Side-chain swaps in a minibinder modelled against a HIT family hydrolase

The target was a HIT family hydrolase from Alphaproteobacteria, with the sequence: MTYDPTNIFAKILKGELPCHKVYEDDTALVMLDIFPQSKGHTLVIPKAPSRNLLDADPAALSAVMPLVQRVAKALQTVTKADGIRLAQFNEAPAGQTVFHLHFHLIPAYEGTAFGAHASGRADDAELAQLAKDLAAVL

The starting design was a 79-residue minibinder, with the sequence: SKEEDKKAKKLIKELAKLVKSGEKTPFQAVMLLDVEEARIVVSYLTRKGKVDESKFSADEPLEIFYGLYLYLKKVKKNQ

Here is the predicted structure of the unmutated complex.
Amino acid sequence: MTYDPTNIFAKILKGELPCHKVYEDDTALVMLDIFPQSKGHTLVIPKAPSRNLLDADPAALSAVMPLVQRVAKALQTVTKADGIRLAQFNEAPAGQTVFHLHFHLIPAYEGTAFGAHASGRADDAELAQLAKDLAAVL
Amino acid sequence: SKEEDKKAKKLIKELAKLVKSGEKTPFQAVMLLDVEEARIVVSYLTRKGKVDESKFSADEPLEIFYGLYLYLKKVKKNQ
């Protein structure tokens, strides 16, 4: 399978599509998921054009993991999460739906199941505020 | 269905009004719909040739929302 540069995350990285940006540097974009499995569900999207873990350059993977750690810690601070799930999927049978490497950081709260939002989609004003709060501690 | 088409037309009219008036950006407007509402709207627009199905999967929520975003962006440009 080859990398398709017309995928949604590639378009967001190019500035062609909007997002709720939390943080960005030369290696990655961090944005909120608009269909969160929990409050604060965040995506870390390396800028390198890798399809997923299977074709990624190991050096690029190493470079991004400290940022994944920083974002996870920021999420705990801002959301008061009891835990953070880290997930990454490779190919459609495993749950991948956008074919540009990205890491999910999904806050977990005692007593609340994943996917508890009524619409499955988060409120825009809440996402905007959350992105601001996360950016302030990164 | 005819009932879904009627709902889609109403939602499109409401979203277009918000975007044209400047009350909401295209992205803010698309975020007002839940997944099912967005699905019936994008499905209707695709069947009317107003959204290009070849550029995204109509069954994926993320692609549905960005497809609708691109449509509303065009609505804003054409005012």
């Amino acid at each position: 399978m080859t990398y398709d540069p017309t995928n949604i995350f590639a378009k967001i990285l190019k500035g062609e599509l909007p997002c709720h940006k939390v943080y960005e540097d030369d290696t990655a974009l961090v944005m909120l998921d608009i269909f969160p499995q929990s409050k604060g569900h965040t995506l870390v999207i390396p800028k390198a054009p890798s399809r997923n873990l299977l074709d990624a350059d190991p050096a690029a993977l190493s470079a991004v993991m400290p940022l994944v750690q920083r974002v996870a810690k920021a999420l705990q601070t801002v959301t008061k999460a009891d835990g953070i799930r880290l997930a990454q999927f490779n190919e459609a049978p495993a749950g991948q739906t956008v074919f540009h490497l990205h890491f999910h950081l999904i806050p977990a709260y005692e007593g609340t199941a994943f996917g508890a939002h009524a619409s499955g989609r988060a409120d825009d004003a809440e996402l905007a505020q959350l992105a601001k709060d996360l950016a302030a501690v990164l | 269905s005819k009932e879904e088409d009627k709902k889609a037309k109403k939602l499109i009219k409401e979203l277009a009004k918000l975007v044209k008036s400047g009350e909401k950006t295209p992205f803010q407007a698309v975020m007002l719909l839940d997944v099912e509402e967005a699905r019936i709207v994008v499905s209707y627009l695709t069947r009317k040739g107003k959204v290009d199905e070849s550029k995204f999967s109509a069954d994926e929520p993320l692609e549905i929302f960005y497809g609708l975003y691109l449509y509303l962006k065009k609505v804003k440009k054409n005012q």

The site combined a largely hydrophobic surface with a polar edge. The target's helical Ile8, Phe9 and Ile12 and its loop residues Leu17, Pro18, Ile34 and Phe35 formed most of the hydrophobic part, which the binder covered mainly with helix 4. Binder helix 2 lay against target Pro18 to His20 and reached the charged Arg121 and Asp124, while helix 3 met target Phe35.

All structures and outcomes described here were computed predictions for the interface, not measurements. Each design was made from the best one so far, called the template, and was compared with it.

The first design combined T46I in helix 3 with I64A in helix 4, and it ranked better than the start. Neither position made a lasting contact with the target before or after, so the contacts did not explain the gain. Isoleucine generally suits a helix better than threonine, and alanine better than isoleucine, so the effect may have arisen within the binder's own fold. The swaps were not tested separately, and both passed into the template.

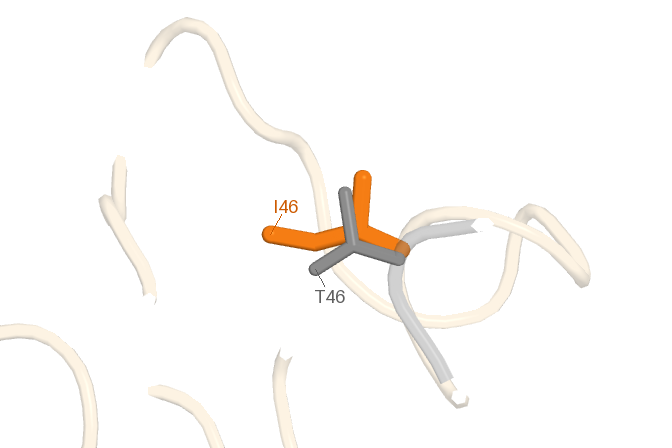
T46I, with no target residue near enough to draw; in the close-ups the old side chain is gray, the new one orange and target residues blue. Throughout, dashed lines are the polar contacts of just the one model drawn; the discussion ignores those that don't recur across predictions.

Y69T, in helix 4, was predicted to bind worse and was not kept. Binder Tyr69 had rested against target Leu17 and Pro18, whereas threonine reached only Pro18, and binder Phe65 also lost its contact with target Ile34. A short, branched side chain probably could not cover this nonpolar stretch of loop as the broad aromatic ring had done.

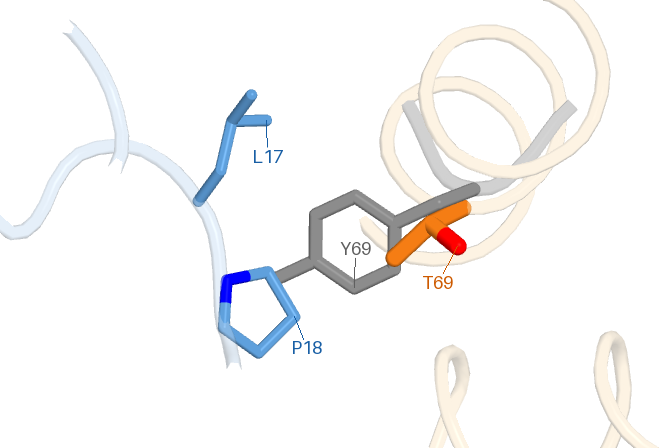
Y69T with target Leu17 and Pro18.

With L32W and L33W, at the end of helix 2 and in the following loop, the design ranked worse, and both leucines stayed. Binder position 32 kept its backbone hydrogen bond to target Arg121, and position 33 only grazed that residue with either side chain. The tryptophans thus added bulk without adding contact. They may have been awkward to accommodate, but the loss could not be assigned to either one.

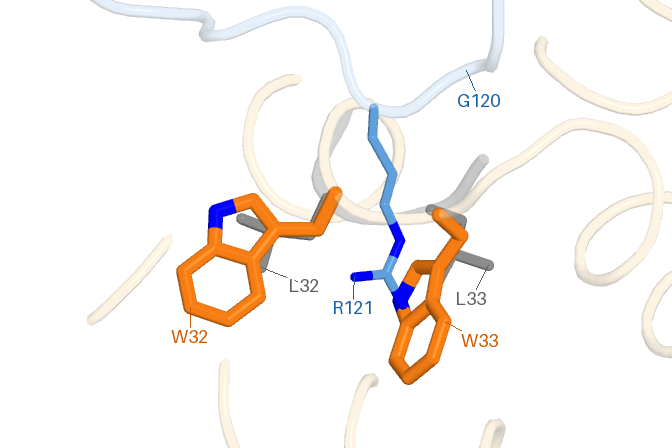
L32W and L33W with target Gly120 and Arg121.

L33E on its own left the ranking essentially unchanged. The glancing contact of binder Leu33 with target Arg121 became a backbone hydrogen bond, and binder Met31 picked up target His20. Although glutamate could in principle pair with arginine, no salt bridge appeared, which may be why the new charge brought no advantage. The template kept Leu33.

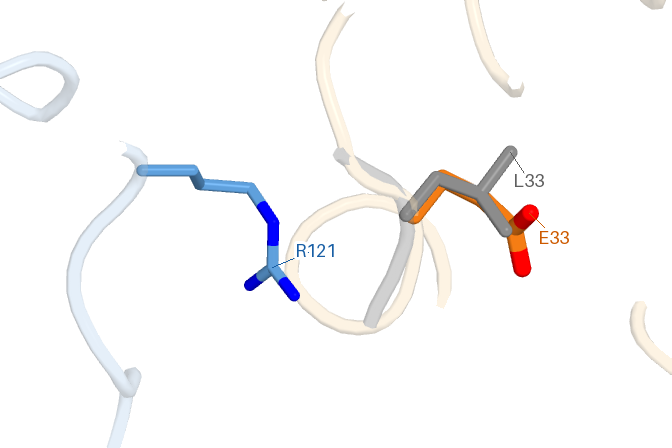
L33E with target Arg121.

V30A, in helix 2, was predicted to bind better and became part of the template. Neither valine nor alanine had a persistent contact with the target, and the only change elsewhere was that binder Phe27 lost target Cys19. The contacts therefore offered no clear explanation. One possibility is that alanine, which is smaller and more at home in a helix, allowed helix 2 to settle more favourably.

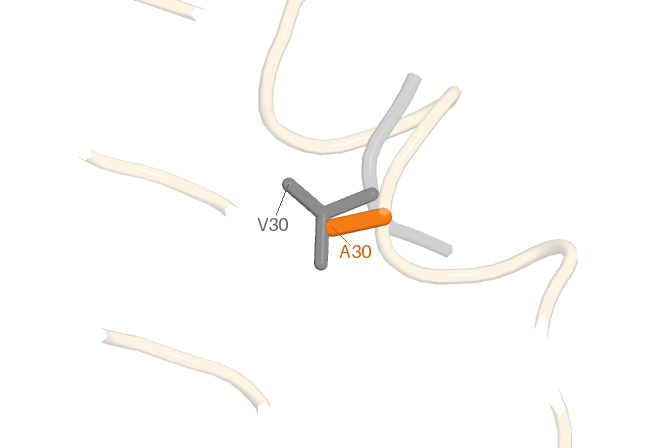
V30A, with no target residue close enough to be shown.

The helix 3 swap V35R ranked about level with the template and was set aside. Arginine lay against target Phe35 just as binder Val35 had. The hydrocarbon portion of its side chain could presumably stand in for valine against the ring, while its charged tip found no partner on the target.

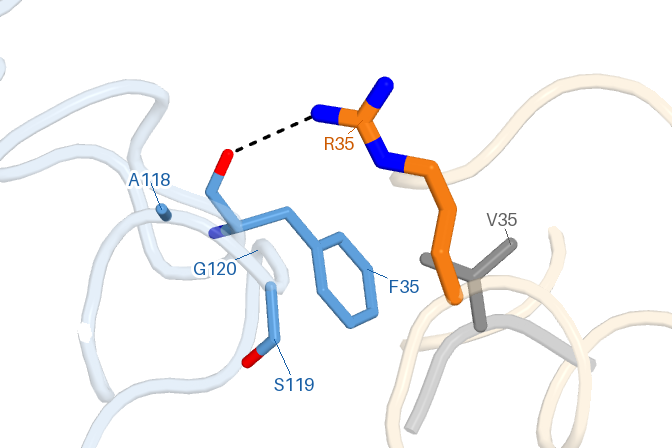
V35R with target Phe35, Ala118, Ser119 and Gly120.

Q28Y, in helix 2, ranked far worse. Binder Gln28 had both leaned on target Asp124 and formed a hydrogen bond with it. Tyrosine still touched Asp124 and also reached target His20, but the hydrogen bond was gone. Nearby, binder Met31 left target Ile34, Ala122 and Asp124 for His20. A new salt bridge from binder Lys24 to target Asp124 and the return of binder Phe27 to target Cys19 did not compensate. The large ring appeared to have both removed a well-matched polar interaction and unseated its neighbour, and Gln28 was retained.

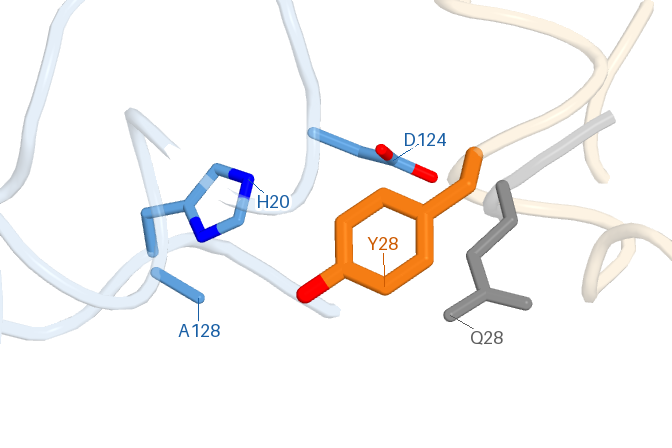
Q28Y with target His20, Asp124 and Ala128.

E63D, in helix 4, made no appreciable difference to predicted binding and was not adopted. Binder Glu63 had lain against target Ile8, which the shorter aspartate only brushed, while binder Phe27 regained target Cys19. Close contact with Ile8 from this position seemed dispensable, at least when the negative charge was preserved.

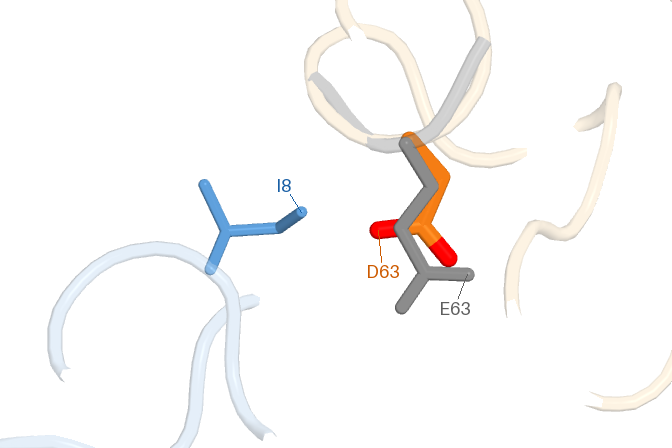
E63D with target Ile8.

The design carrying F65W, also in helix 4, was predicted to bind worse. Tryptophan met the same target residues as binder Phe65, namely Ile34 and Phe35. Binder Asp34 and Glu37 even gained salt bridges to target Arg121, and binder Phe27 touched target Cys19 again, so no lost contact accounted for the result. The larger ring may simply have fitted this hydrophobic surface less well. Phenylalanine remained in the template.

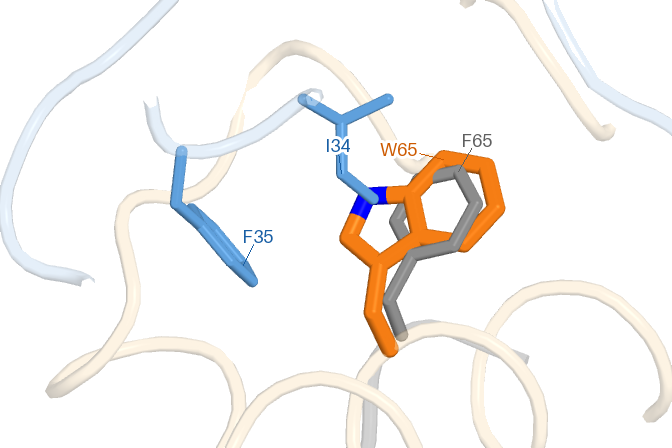
F65W with target Ile34 and Phe35.

V35M neither raised nor lowered the ranking appreciably, and valine stayed. Like valine and arginine before it, methionine at this helix 3 position sat against target Phe35. The ring seemed to accept aliphatic carbon from quite different side chains, with no reward for extra length.

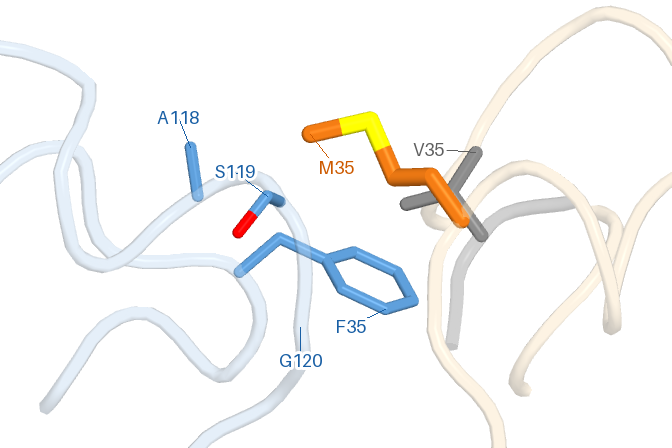
V35M with target Phe35, Ala118, Ser119 and Gly120.

Pairing D34F, in the loop before helix 3, with E63M in helix 4 gave a design that ranked worse. Binder Asp34 had only skimmed target Phe35 and Arg121, and phenylalanine settled more fully against Arg121. Methionine at binder position 63 exchanged the glutamate's contact with target Ile8 for faint ones with Ile8 and Thr97, and binder Leu62 lost target Phe35. Looser seating of helix 4 or the removal of two negative charges could have contributed, but neither swap was isolated. Both were dropped.

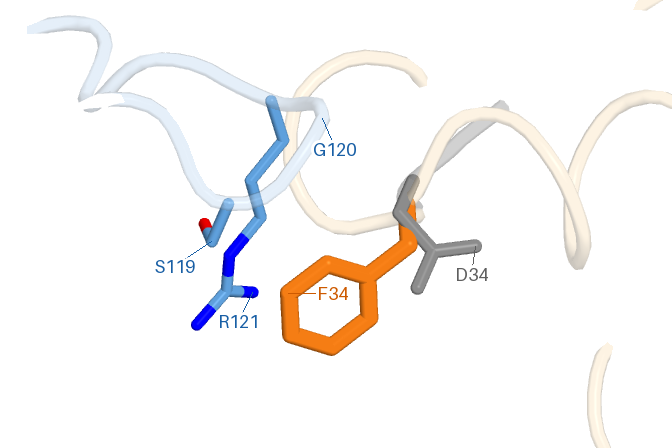
D34F with target Ser119, Gly120 and Arg121.

M31L, in helix 2, was predicted to bind about as well as the template. Leucine preserved the methionine's contacts with target Ile34 and Asp124 but not the one with Ala122. A hydrophobic side chain of similar size apparently sufficed here, although the template continued with Met31.

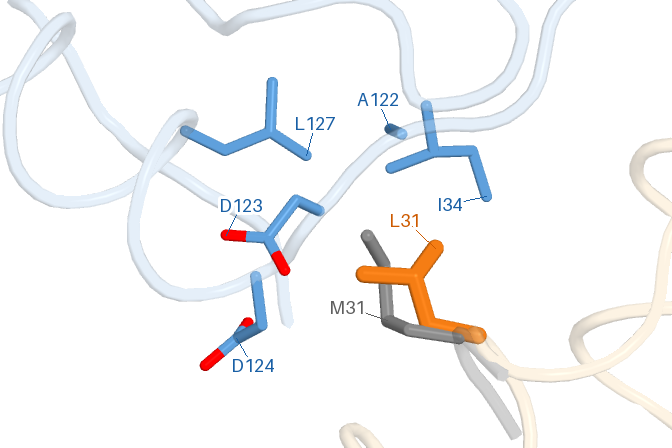
M31L with target Ile34, Ala122, Asp123, Asp124 and Leu127.

A38L, in helix 3, ranked better and was carried forward. Binder Ala38 had made no sustained contact with the target, whereas leucine reached target Phe35. Elsewhere, binder Phe27 regained target Cys19 and binder Leu62 added target Ile8. The longer nonpolar side chain probably filled unused space beside the target's aromatic ring, extending the hydrophobic cover already supplied by binder Val35 and helix 4.

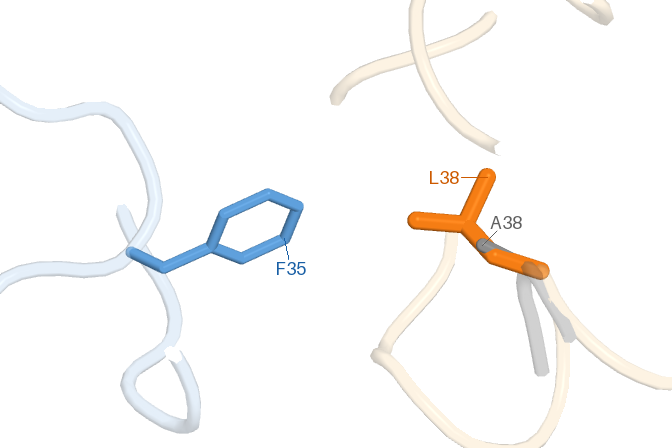
A38L with target Phe35.

On this new template, E63K was predicted to bind worse and was discarded. Lysine made only slight contact with target Ile8, against which glutamate had rested, while binder Val35 gained target Ala118. Because aspartate had loosened the same Ile8 contact without penalty, the reversal of charge was the likelier cause. That reading also fitted the poorer ranking of the design containing E63M, although no salt bridge from position 63 to the target was seen.

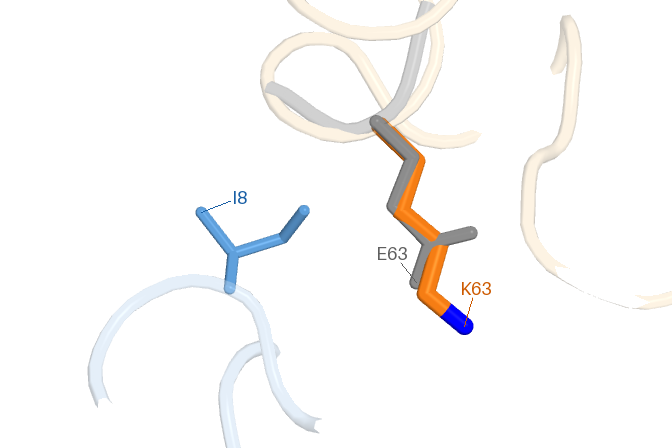
E63K with target Ile8.

The ranking hardly moved with E60L, in the loop leading into helix 4. Binder Glu60 had been in marginal contact with target Thr97, and leucine found no stable partner at all. The hydrogen bond from binder Gln28 to target Asp124 and the contact of binder Leu62 with target Phe35 also disappeared, without evident cost. A hydrophobic side chain seemed to have little to engage here, and the swap was not retained.

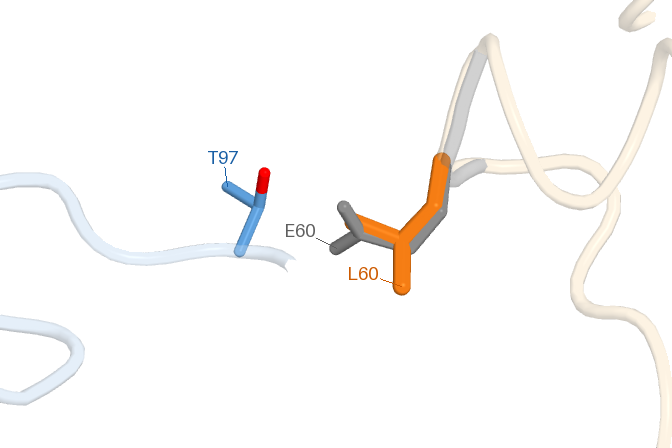
E60L with target Thr97.

L62P, near the start of helix 4, ranked worse. Binder Leu62 had nestled among target Ile8, Phe9, Ile34 and Phe35, linking the helical and loop parts of the hydrophobic surface. Proline gave up all of these and touched only target Val98. Its compact ring probably could not reach into the space that leucine filled, and its constrained backbone may also have altered the start of the helix. The template kept leucine.

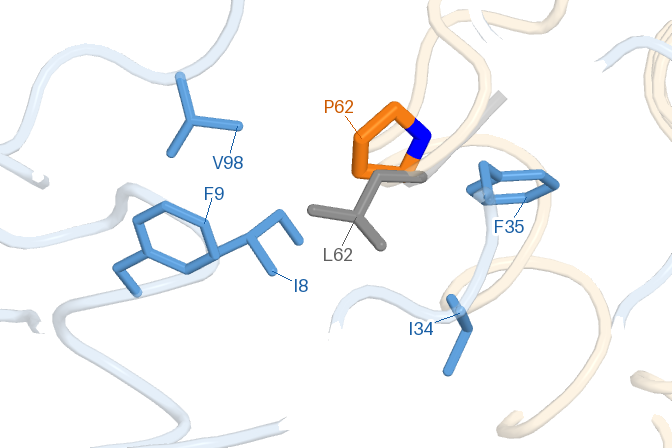
L62P with target Ile8, Phe9, Ile34, Phe35 and Val98.

For K50E, in the loop after helix 3, predicted binding was much the same, and the template was left alone. Neither side chain engaged the target in any consistent way, which probably explained why a charge reversal was tolerated at this position.

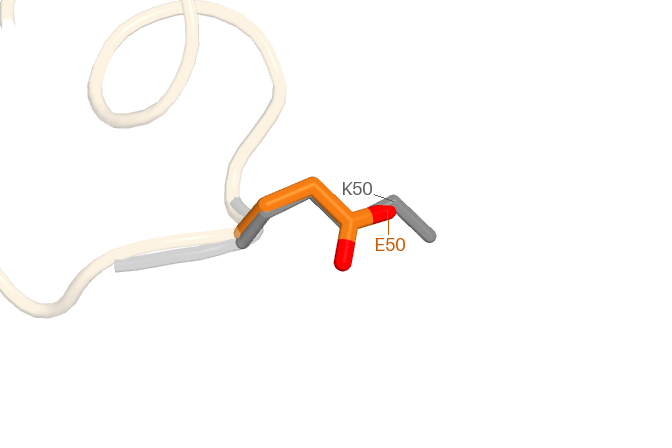
K50E, with no target residue near enough to appear.

D34T and V35P together, where the binder's loop enters helix 3, ranked on a par with the template. Threonine lightly touched target Gly120 as well as the Arg121 that aspartate had grazed. Proline kept the valine's contact with target Phe35 and traded Ser119 for Gly120. Proline is often tolerated at the beginning of a helix, and here, unlike at binder position 62, it preserved the hydrophobic contact. Neither swap was taken forward.

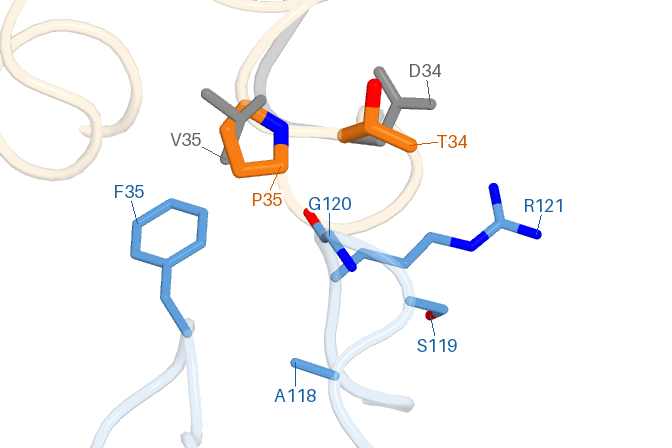
D34T and V35P with target Phe35 and Ala118 to Arg121.

Q28N, in helix 2, was predicted to bind worse, so glutamine stayed. Asparagine retained both the hydrogen bond and the close contact with target Asp124, but binder Val35 lost target Ser119 and binder Leu62 lost target Phe35. With a side chain one methylene shorter, the binder may have had to shift to maintain the bond. Since tyrosine had also fared poorly here, while E60L had lost the bond without penalty, the size and reach of glutamine seemed to matter more than the hydrogen bond alone.

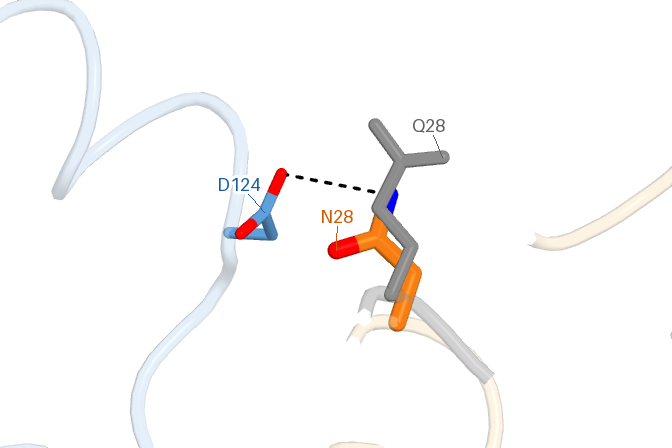
Q28N with target Asp124.

The best design overall was the template established by A38L, which also carried T46I, I64A and V30A. It ranked far better than the start, and its interface was predicted with confidence. Its sequence was: SKEEDKKAKKLIKELAKLVKSGEKTPFQAAMLLDVEELRIVVSYLIRKGKVDESKFSADEPLEAFYGLYLYLKKVKKNQ

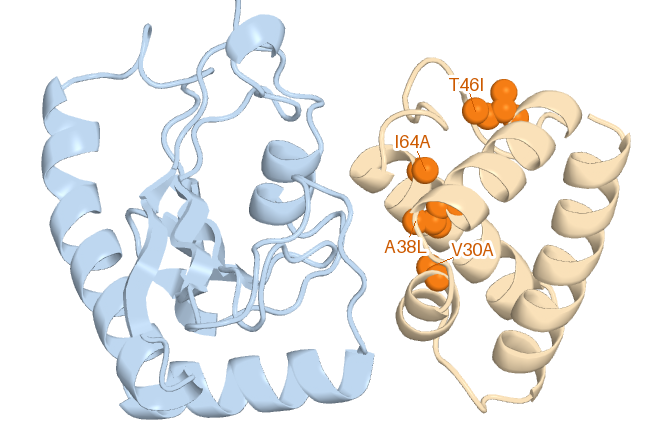
The whole final complex, with the target pale blue, the binder pale orange and the side chains that differ from the start as orange spheres.

Taken together, the predictions favoured a binder that covered the target's hydrophobic surface with closely fitted side chains. On helix 4, this meant leucine at 62 among target Ile8, Phe9, Ile34 and Phe35, phenylalanine at 65 against target Ile34, and tyrosine at 69 across target Leu17 and Pro18. On helix 3, leucine was preferred to alanine at 38, where it reached target Phe35, while binder position 35 accepted varied side chains that maintained contact with that ring. Helix 2 was best served by glutamine at 28, facing target Asp124, and by methionine or leucine at 31. Binder Phe27 and Tyr66 also made broad contacts, the latter with a hydrogen bond to the backbone of target Pro18, but neither was varied.

Away from direct contact, the predictions favoured binder Ala30 and the combination of Ile46 with Ala64, and beside target Ile8 they favoured an acidic residue at binder position 63. They disfavoured tyrosine or asparagine at 28, proline at 62, lysine at 63, tryptophan at 65 and threonine at 69, as well as the paired tryptophans at 32 and 33 and the pairing of D34F with E63M. New contacts, even salt bridges, were no assurance of better predicted binding, and the one enlargement that helped on its own placed a nonpolar side chain against a target ring that the original residue had not reached.